# Mutating a minibinder against bacterial arsenate reductase

Target, bacterial arsenate reductase: MKKNVLFLCTGNSCRSQMAEGWGKYLKGDVFNFYSAGTKKHGLNPNAVKVMQEVGIDISGHESNTTDELNDVKMDFVFTVCSDAHENCPYFPGGKIIHVGFDDPPRLTQGLSEEEQILPVYRRVRDEIKEMITNIEKLMDEKK

Starting minibinder: MRFRYRVEFYEMSDRGKILDMVDVREIVIPNVKSEEEAYHKIMKESFRLMEELGVKVPIVDRYN

Predicted complex (target, then binder):
């Protein structure tokens, strides 16, 4: 039976959505992946764009709040934003794992050119890929 | 109510690869009215310890 994995961030528009996308693509035959945040902000179009560059279409993903997933028992809860302890929602149950990533919207605030903006999204996209590639190591409870 | 947590701390490479565990703590959160209250406290303490230890990945597993 596949374990349920939730990625949490404050807005569920960028980092947690990219994590869900990578999770489904790389490990979807092993785990069920979800993402959520505290508020519905919709998908970040730059996140959609950079994921499409690597062949992953997240454009159909929904921006969820934790309340919308209350009926799903999560086995693992990954918090992926750097300020999760202040704004990240509570989700009951599961093993809590934190792996913080830079916030691309915040780092690109005030920039208008794609050649300045997208490299930041790509960097974080690829860092998240590395986490997902090794995600089972993070899930191992003991030695 | 009180909650007990096992918190494992890992280093992460510059490219996001999770490396070896560098520390483990057992932490008791006492005198809370709910698991949600305990969660906010354990996450705050885990972030504090991450900064102290110079690492990025806490794995928080709840005991009761």

All structures and effects described here are computed predictions, and none rests on a binding measurement.

## Round 1: D20E, E35V, E36D and F47D

Together, D20E, E35V, E36D and F47D are predicted to weaken binding relative to the starting design, which remains the parent. In that design, binder Glu35 and Glu36 rest against target Tyr90, while binder Phe47 covers target Ala84 and His98. The variant cannot be placed reliably, so its contacts are unknown. Putting a charge at the sheltered position 47 is one plausible cost.

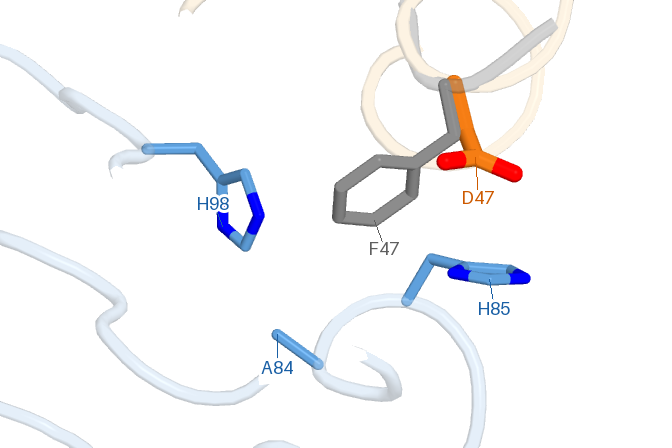
F47D, overlaid on the parent's pose, with the old side chain gray, the new one orange, and target Ala84, His85 and His98 blue. In every panel, a dashed line is a polar contact in that particular model; a bond that most other predictions lack is treated as absent in the text.

## Round 2: E35F, E36L, K56L and I59L

With E35F, E36L, K56L and I59L, the modelled interface deteriorates, and the parent stays. Binder Phe35 cannot reproduce the glutamate's hydrogen bond to target Tyr90, while binder Lys56 and Ile59 have little contact to lose. No dependable binding arrangement emerges, leaving the cause uncertain.

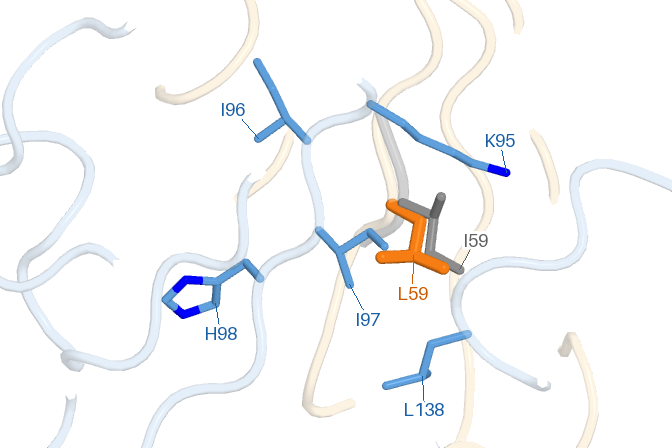
I59L, overlaid on the parent's pose, near target Ile96, Ile97 and Leu138.

## Round 3: P58F

P58F is predicted to strengthen binding greatly. Binder Pro58 lies against target His98, but proline has no backbone NH to donate. Phe58 keeps the contact and adds a backbone hydrogen bond with His98. Binder Lys56 also pairs with the backbone of target Gly100, and binder Met12 reaches target Phe101, although binder Glu35 loses its hold on target Tyr90.

Removing proline probably lets the binder's third strand pair properly with the target's strand. This variant becomes the parent.

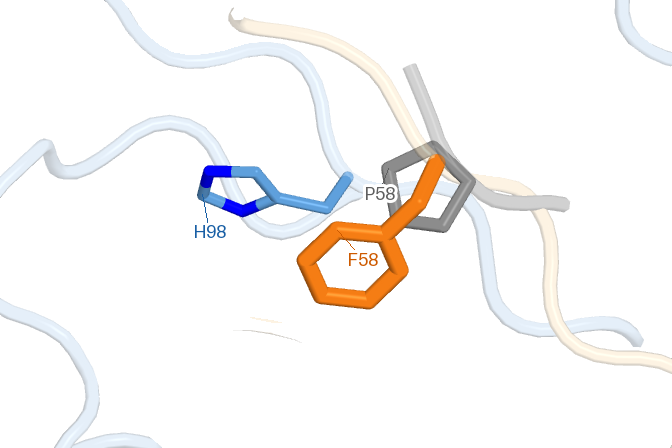
P58F beside target His98.

## Round 4: M12F and F58W

The pair M12F and F58W is predicted to diminish binding and is not kept. Binder Trp58 preserves both backbone pairing and side-chain contact with target His98. Binder Phe12, however, gives up methionine's contacts with target Val99 and Phe101, and neighbouring loop contacts rearrange. A rigid ring may fit poorly at 12, though the larger tryptophan could also contribute.

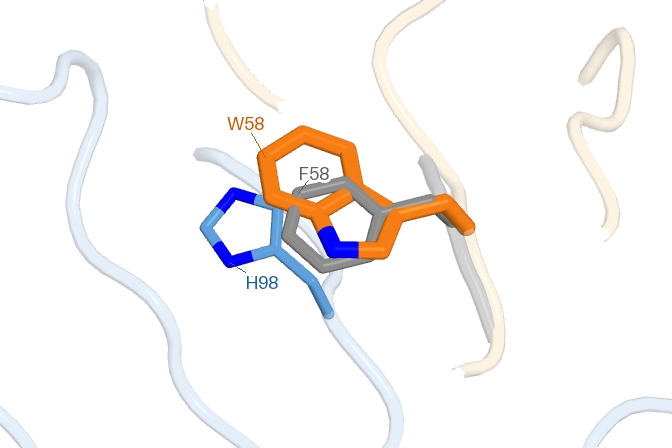
F58W beside target His98.

## Round 5: E36H, F47E, K56F and V57I

The modelled interface deteriorates sharply with E36H, F47E, K56F and V57I, so the parent stands. Binder positions 36, 56 and 57 keep their target partners, whereas Glu47 leaves target Ala84 and His98 for His85. Exchanging a nonpolar cover for a carboxylate near target Asp83 is a likely penalty, but this round does not isolate it.

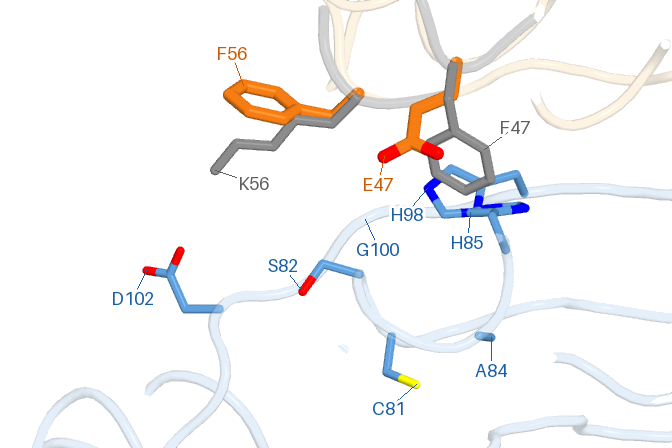
F47E and K56F with target Ala84, His85, His98 and Gly100.

## Round 6: M12F and F58H

Combining M12F with F58H is predicted to weaken binding severely, and both are dropped. Binder Phe12 meets target Leu138 instead of Val99 and Phe101, while binder His58 still pairs with target His98. Since round 4 shares M12F, the steeper decline suggests that a smaller, polar ring suits position 58 less well than tryptophan.

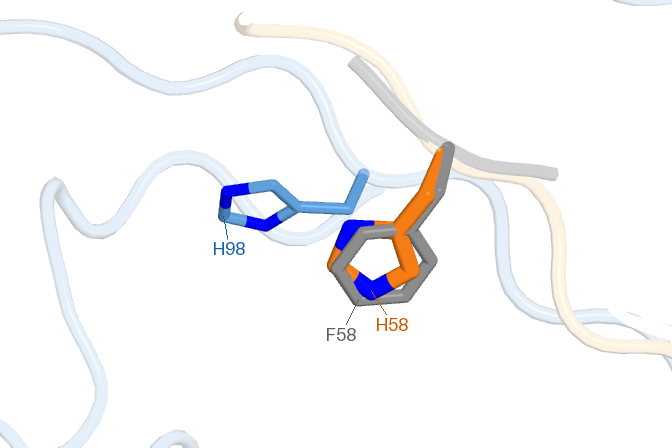
F58H beside target His98.

## Round 7: F47I and D61N

F47I and D61N leave predicted binding about the same, and the parent is retained. Binder Ile47 still covers target Ala84 and His98, suggesting that aromaticity is unnecessary here. Binder Asn61 loses the aspartate's salt bridge to target Lys95, but gains elsewhere, including a bridge between binder Lys56 and target Asp102, may compensate.

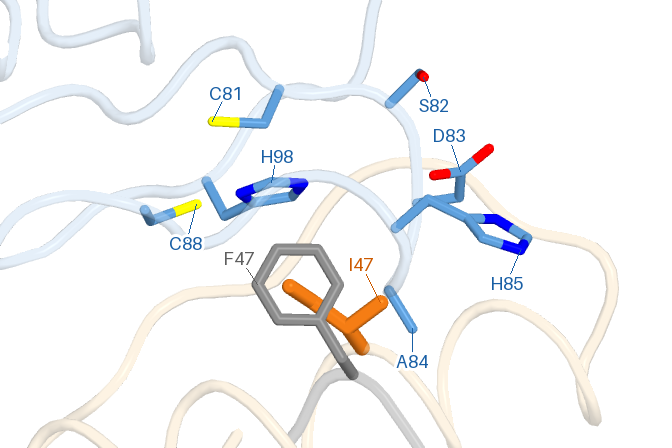
F47I among target Asp83, Ala84 and His98.

## Round 8: E36M

With E36M alone, the modelled interface is essentially unchanged, and the mutation is not adopted. Binder Met36 leans on target Tyr90 just as glutamate does, so this contact appears not to need a charge.

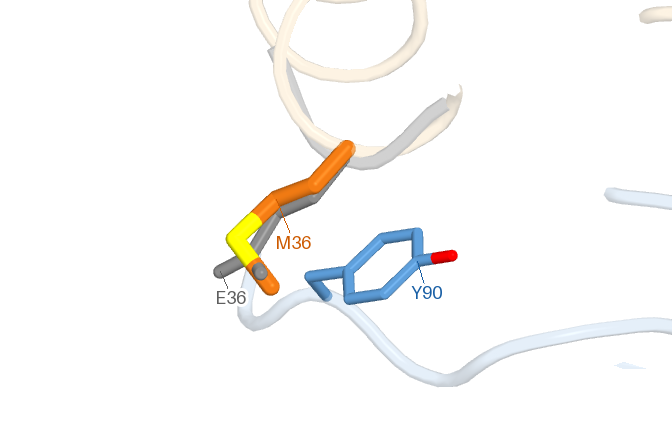
E36M beside target Tyr90.

## Round 9: M12Y and V60I

M12Y with V60I is predicted to diminish binding, leaving the parent in place. Binder Ile60 maintains valine's backbone pairing and packing with target Ile96. Binder Tyr12 touches target Val99 but no longer Phe101. An aromatic residue at 12 again accompanies a decline, although it is never tested alone.

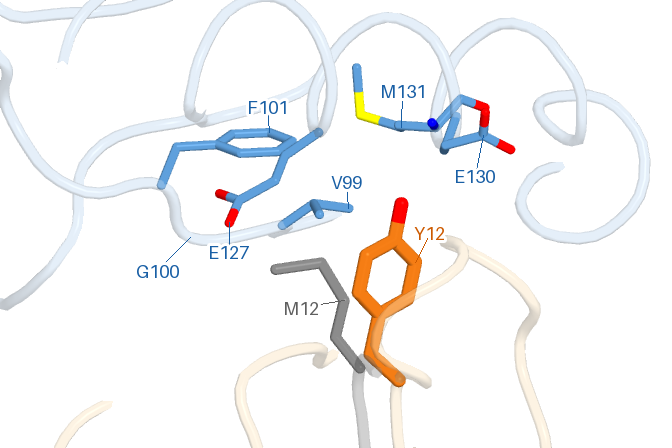
M12Y near target Val99, Gly100 and Phe101.

## Round 10: R15K, F47S, K56H and F58Y

Under R15K, F47S, K56H and F58Y, the modelled interface deteriorates, and the set is discarded. Contacts at binder positions 15 and 56 persist. Binder Ser47 and Tyr58 both hydrogen-bond to target Asp83, but serine no longer covers target Ala84 and His98. The new polar bonds, which compete with water, may not repay the lost packing.

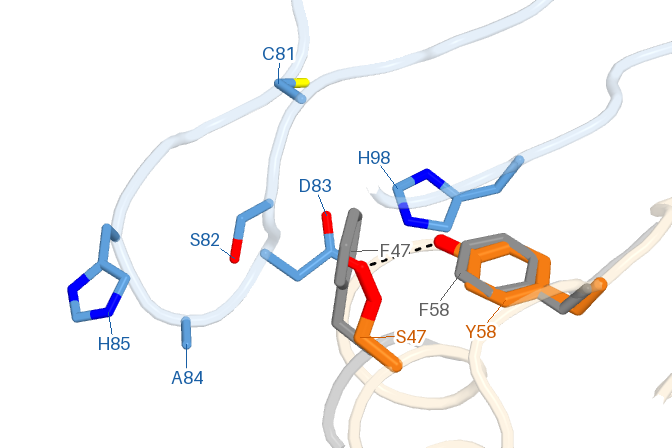
F58Y and F47S with target Asp83, Ala84 and His98.

## Round 11: G16K, E35M, E36W and K56V

G16K, E35M, E36W and K56V are predicted to weaken binding greatly, and none is carried forward. The variant has no trustworthy placement from which to read contacts. In the parent, binder Gly16 skims target Glu127, Glu130 and Met131, so a long lysine might crowd that helix or distort the binder's loop.

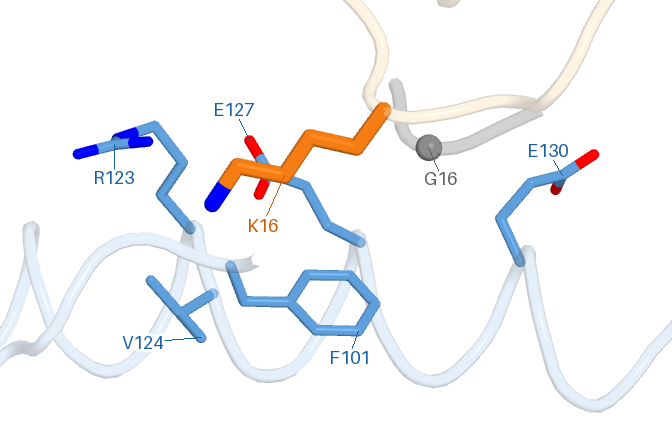
G16K, overlaid on the parent's pose, near target Phe101, Glu127 and Glu130.

## Round 12: F58H

On its own, F58H is predicted to diminish binding sharply, so the parent keeps Phe58. The binder shifts, and its His58 abandons the pairing with target His98 to lie among target Tyr90, Pro92, Gly93, Gly94 and Ile96. Histidine has a backbone NH too, so the benefit of phenylalanine probably also depends on its nonpolar ring.

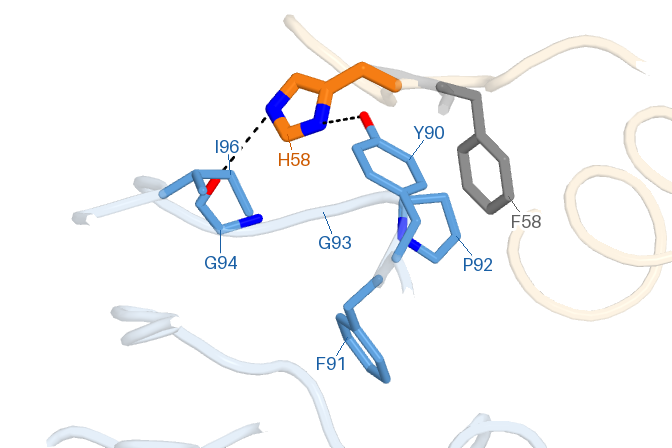
F58H near target Tyr90, Pro92, Gly94 and Ile96, with the parent overlaid on the new pose.

## Round 13: F47M, K56H, F58S and I59Y

After F47M, K56H, F58S and I59Y, the modelled interface deteriorates severely, and the parent is unchanged. Binder Met47 and Tyr59 reach additional target residues, and His56 keeps its backbone bond. Binder Ser58 still pairs with target His98 but no longer packs against it, while binder Met12 loses target Val99 and Phe101. Loss of the ring at 58 is a reasonable suspect among these changes.

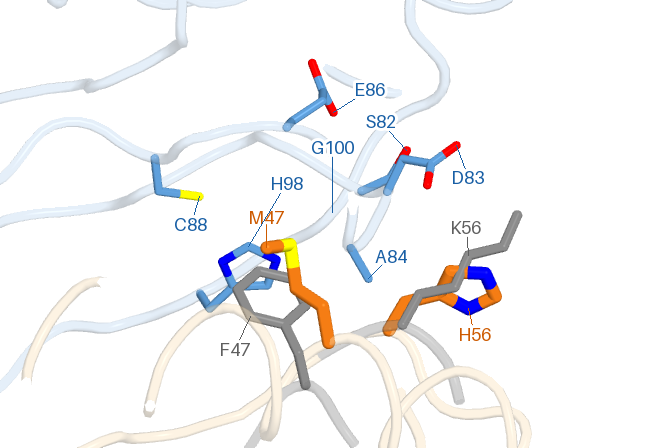
F47M and K56H with target Asp83, Ala84, His98 and Gly100.

## Round 14: Y10W and I59T

Y10W and I59T are predicted to boost binding. Binder Tyr10 has no consistent target partner, whereas the larger Trp10 reaches target Lys137 and Leu138. Binder Thr59, branched like isoleucine, retains target Ile97 and Leu138 and adds Lys95. The binder's loop also gains backbone hydrogen bonds, from Gly16 to target Met131 and from Leu19 to target Lys137.

The indole may help seat this loop against the target's helix, but the mutations are not tested separately. Both enter the parent.

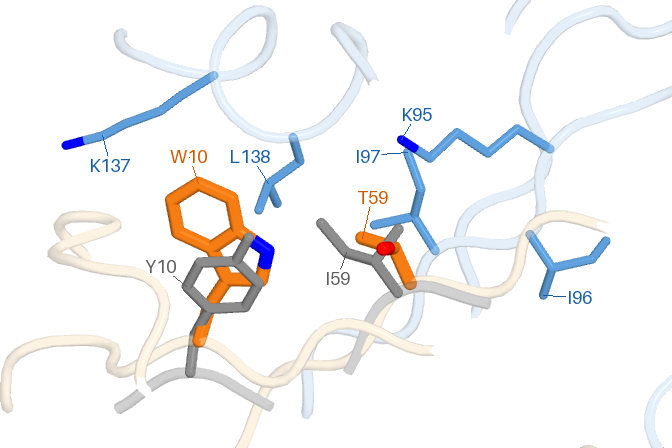
I59T and Y10W with target Lys95, Ile97, Lys137 and Leu138.

## Round 15: R6L and I18T

Introducing R6L and I18T is predicted to weaken binding, so neither is retained. Binder Arg6 only grazes target Lys142, but binder Ile18 nestles against target Met131 and Leu138. Neither replacement holds a steady contact. Threonine is probably too small and polar for that hydrophobic patch.

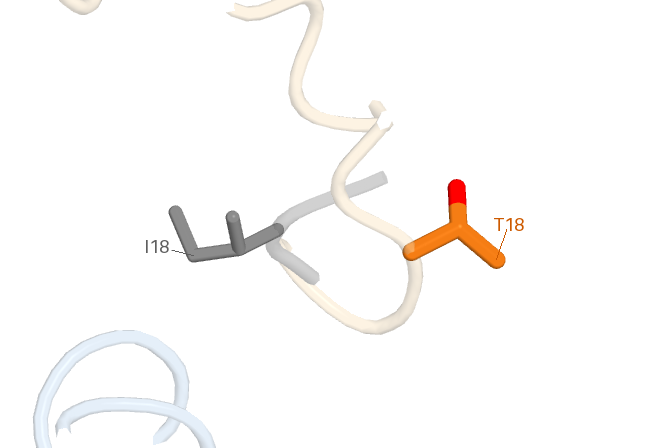
I18T, with the parent overlaid on the new pose and no target residue near enough to draw.

## Round 16: M12L, E35Y, Y39R and F47L

With M12L, E35Y, Y39R and F47L, the modelled interface improves, and all four pass into the parent. Binder Tyr39 contacts target Cys88, Pro89, Tyr90 and Ile96. Its replacement, Arg39, lies along target Tyr90, Pro92, Gly93 and Ile96 and hydrogen-bonds to the backbone of Phe91, Gly93 and Gly94. A guanidinium group is well suited to a loop's exposed carbonyls.

Binder Leu47 keeps target Ala84 and His98 covered, binder Leu12 retains target Val99 but not Phe101, and binder Tyr35 gives up target Tyr90. Elsewhere, binder Glu8 gains a salt bridge to target Lys142. Arg39 offers a plausible explanation, though the gain belongs to the whole set.

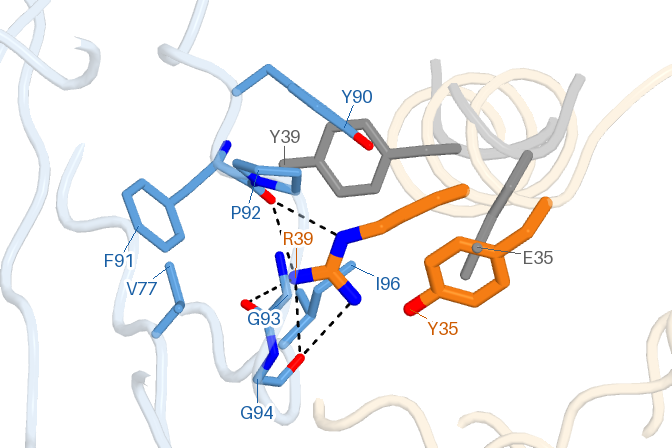
Y39R and E35Y beside target Tyr90 through Gly94 and Ile96.

## Round 17: R6A, E8H, D14L and F58R

The combination of R6A, E8H, D14L and F58R is predicted to diminish binding greatly and is set aside. It replaces binder Arg6 and Glu8, which engage target Lys142, and puts a charged chain in place of the ring against target His98. Either change could matter, but the variant's position is too uncertain to tell.

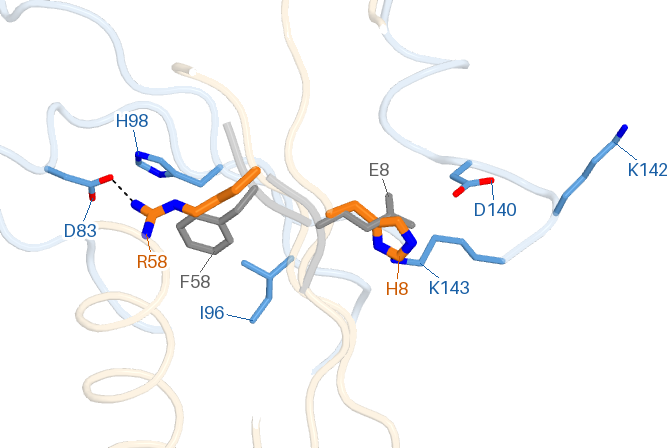
F58R and E8H with target Asp83, His98 and Lys142.

## Round 18: D14H

D14H makes no appreciable difference to predicted binding, and the parent stays. Either side chain at binder position 14 merely brushes target Glu127, consistent with a peripheral role.

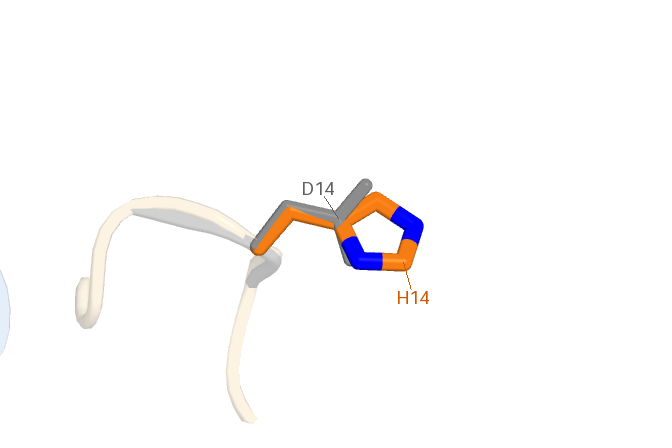
D14H, with no target residue near enough to draw.

## Round 19: L12K

The modelled interface holds roughly steady with L12K, which is not adopted. Binder Lys12 keeps the contact with target Val99, presumably through its methylene chain, and hydrogen-bonds to the backbone of target Gly100. Packing lost at binder Glu8, Lys17 and Ile18 may offset that gain.

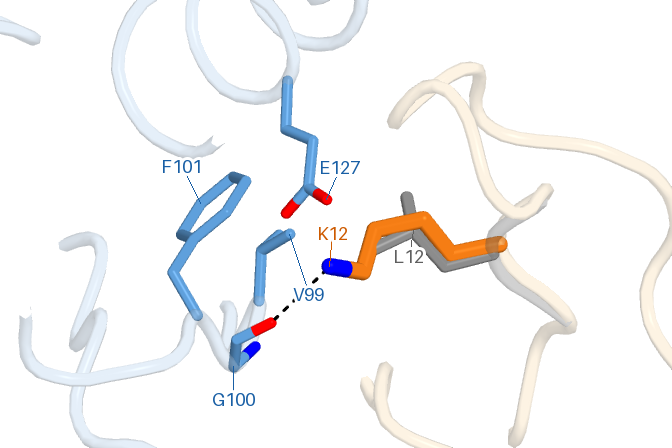
L12K near target Val99, Gly100, Phe101 and Glu127.

## The final design and what the target favors

The best design comes from round 16. It carries Y10W, M12L, E35Y, Y39R, F47L, P58F and I59T, which together are predicted to strengthen binding greatly over the start.

Final minibinder: MRFRYRVEFWELSDRGKILDMVDVREIVIPNVKSYEEARHKIMKESLRLMEELGVKVFTVDRYN

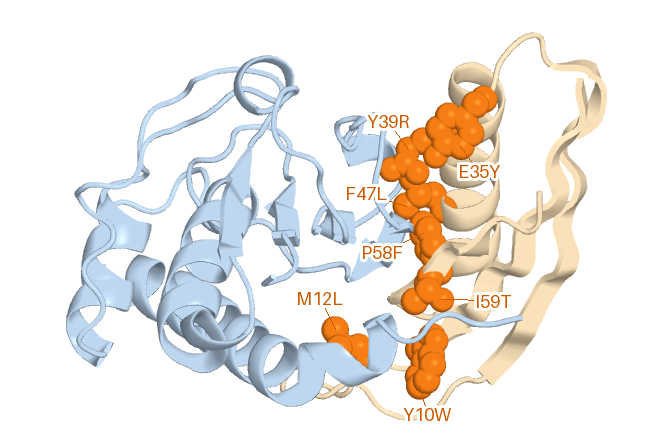
The final complex, with the target pale blue, the binder pale orange and side chains that differ from the start as orange spheres.

Above all, the predictions favor a binder strand whose residues 56, 58 and 60 pair with the backbone of target Gly100, His98 and Ile96. Phenylalanine at binder position 58 has the clearest support, offering both a backbone NH and a nonpolar ring.

Around this strand, mostly on the evidence of combined mutations, they favor Leu, Ile or Phe at binder position 47 over target Ala84 and His98, and arginine at binder position 39 against the target's Tyr90 to Gly94 loop. Binder Trp10 and Ile18 supply hydrophobic bulk around target Leu138, with a compact Gly16 in the loop between them. A flexible, nonaromatic chain at binder position 12 suits target Val99, while binder positions 14 and 36 tolerate the single mutations tried.

The predictions argue most directly against proline or histidine at binder position 58. More tentatively, they disfavor acidic or small polar residues at 47, aromatic rings at 12 and a small polar side chain at 18.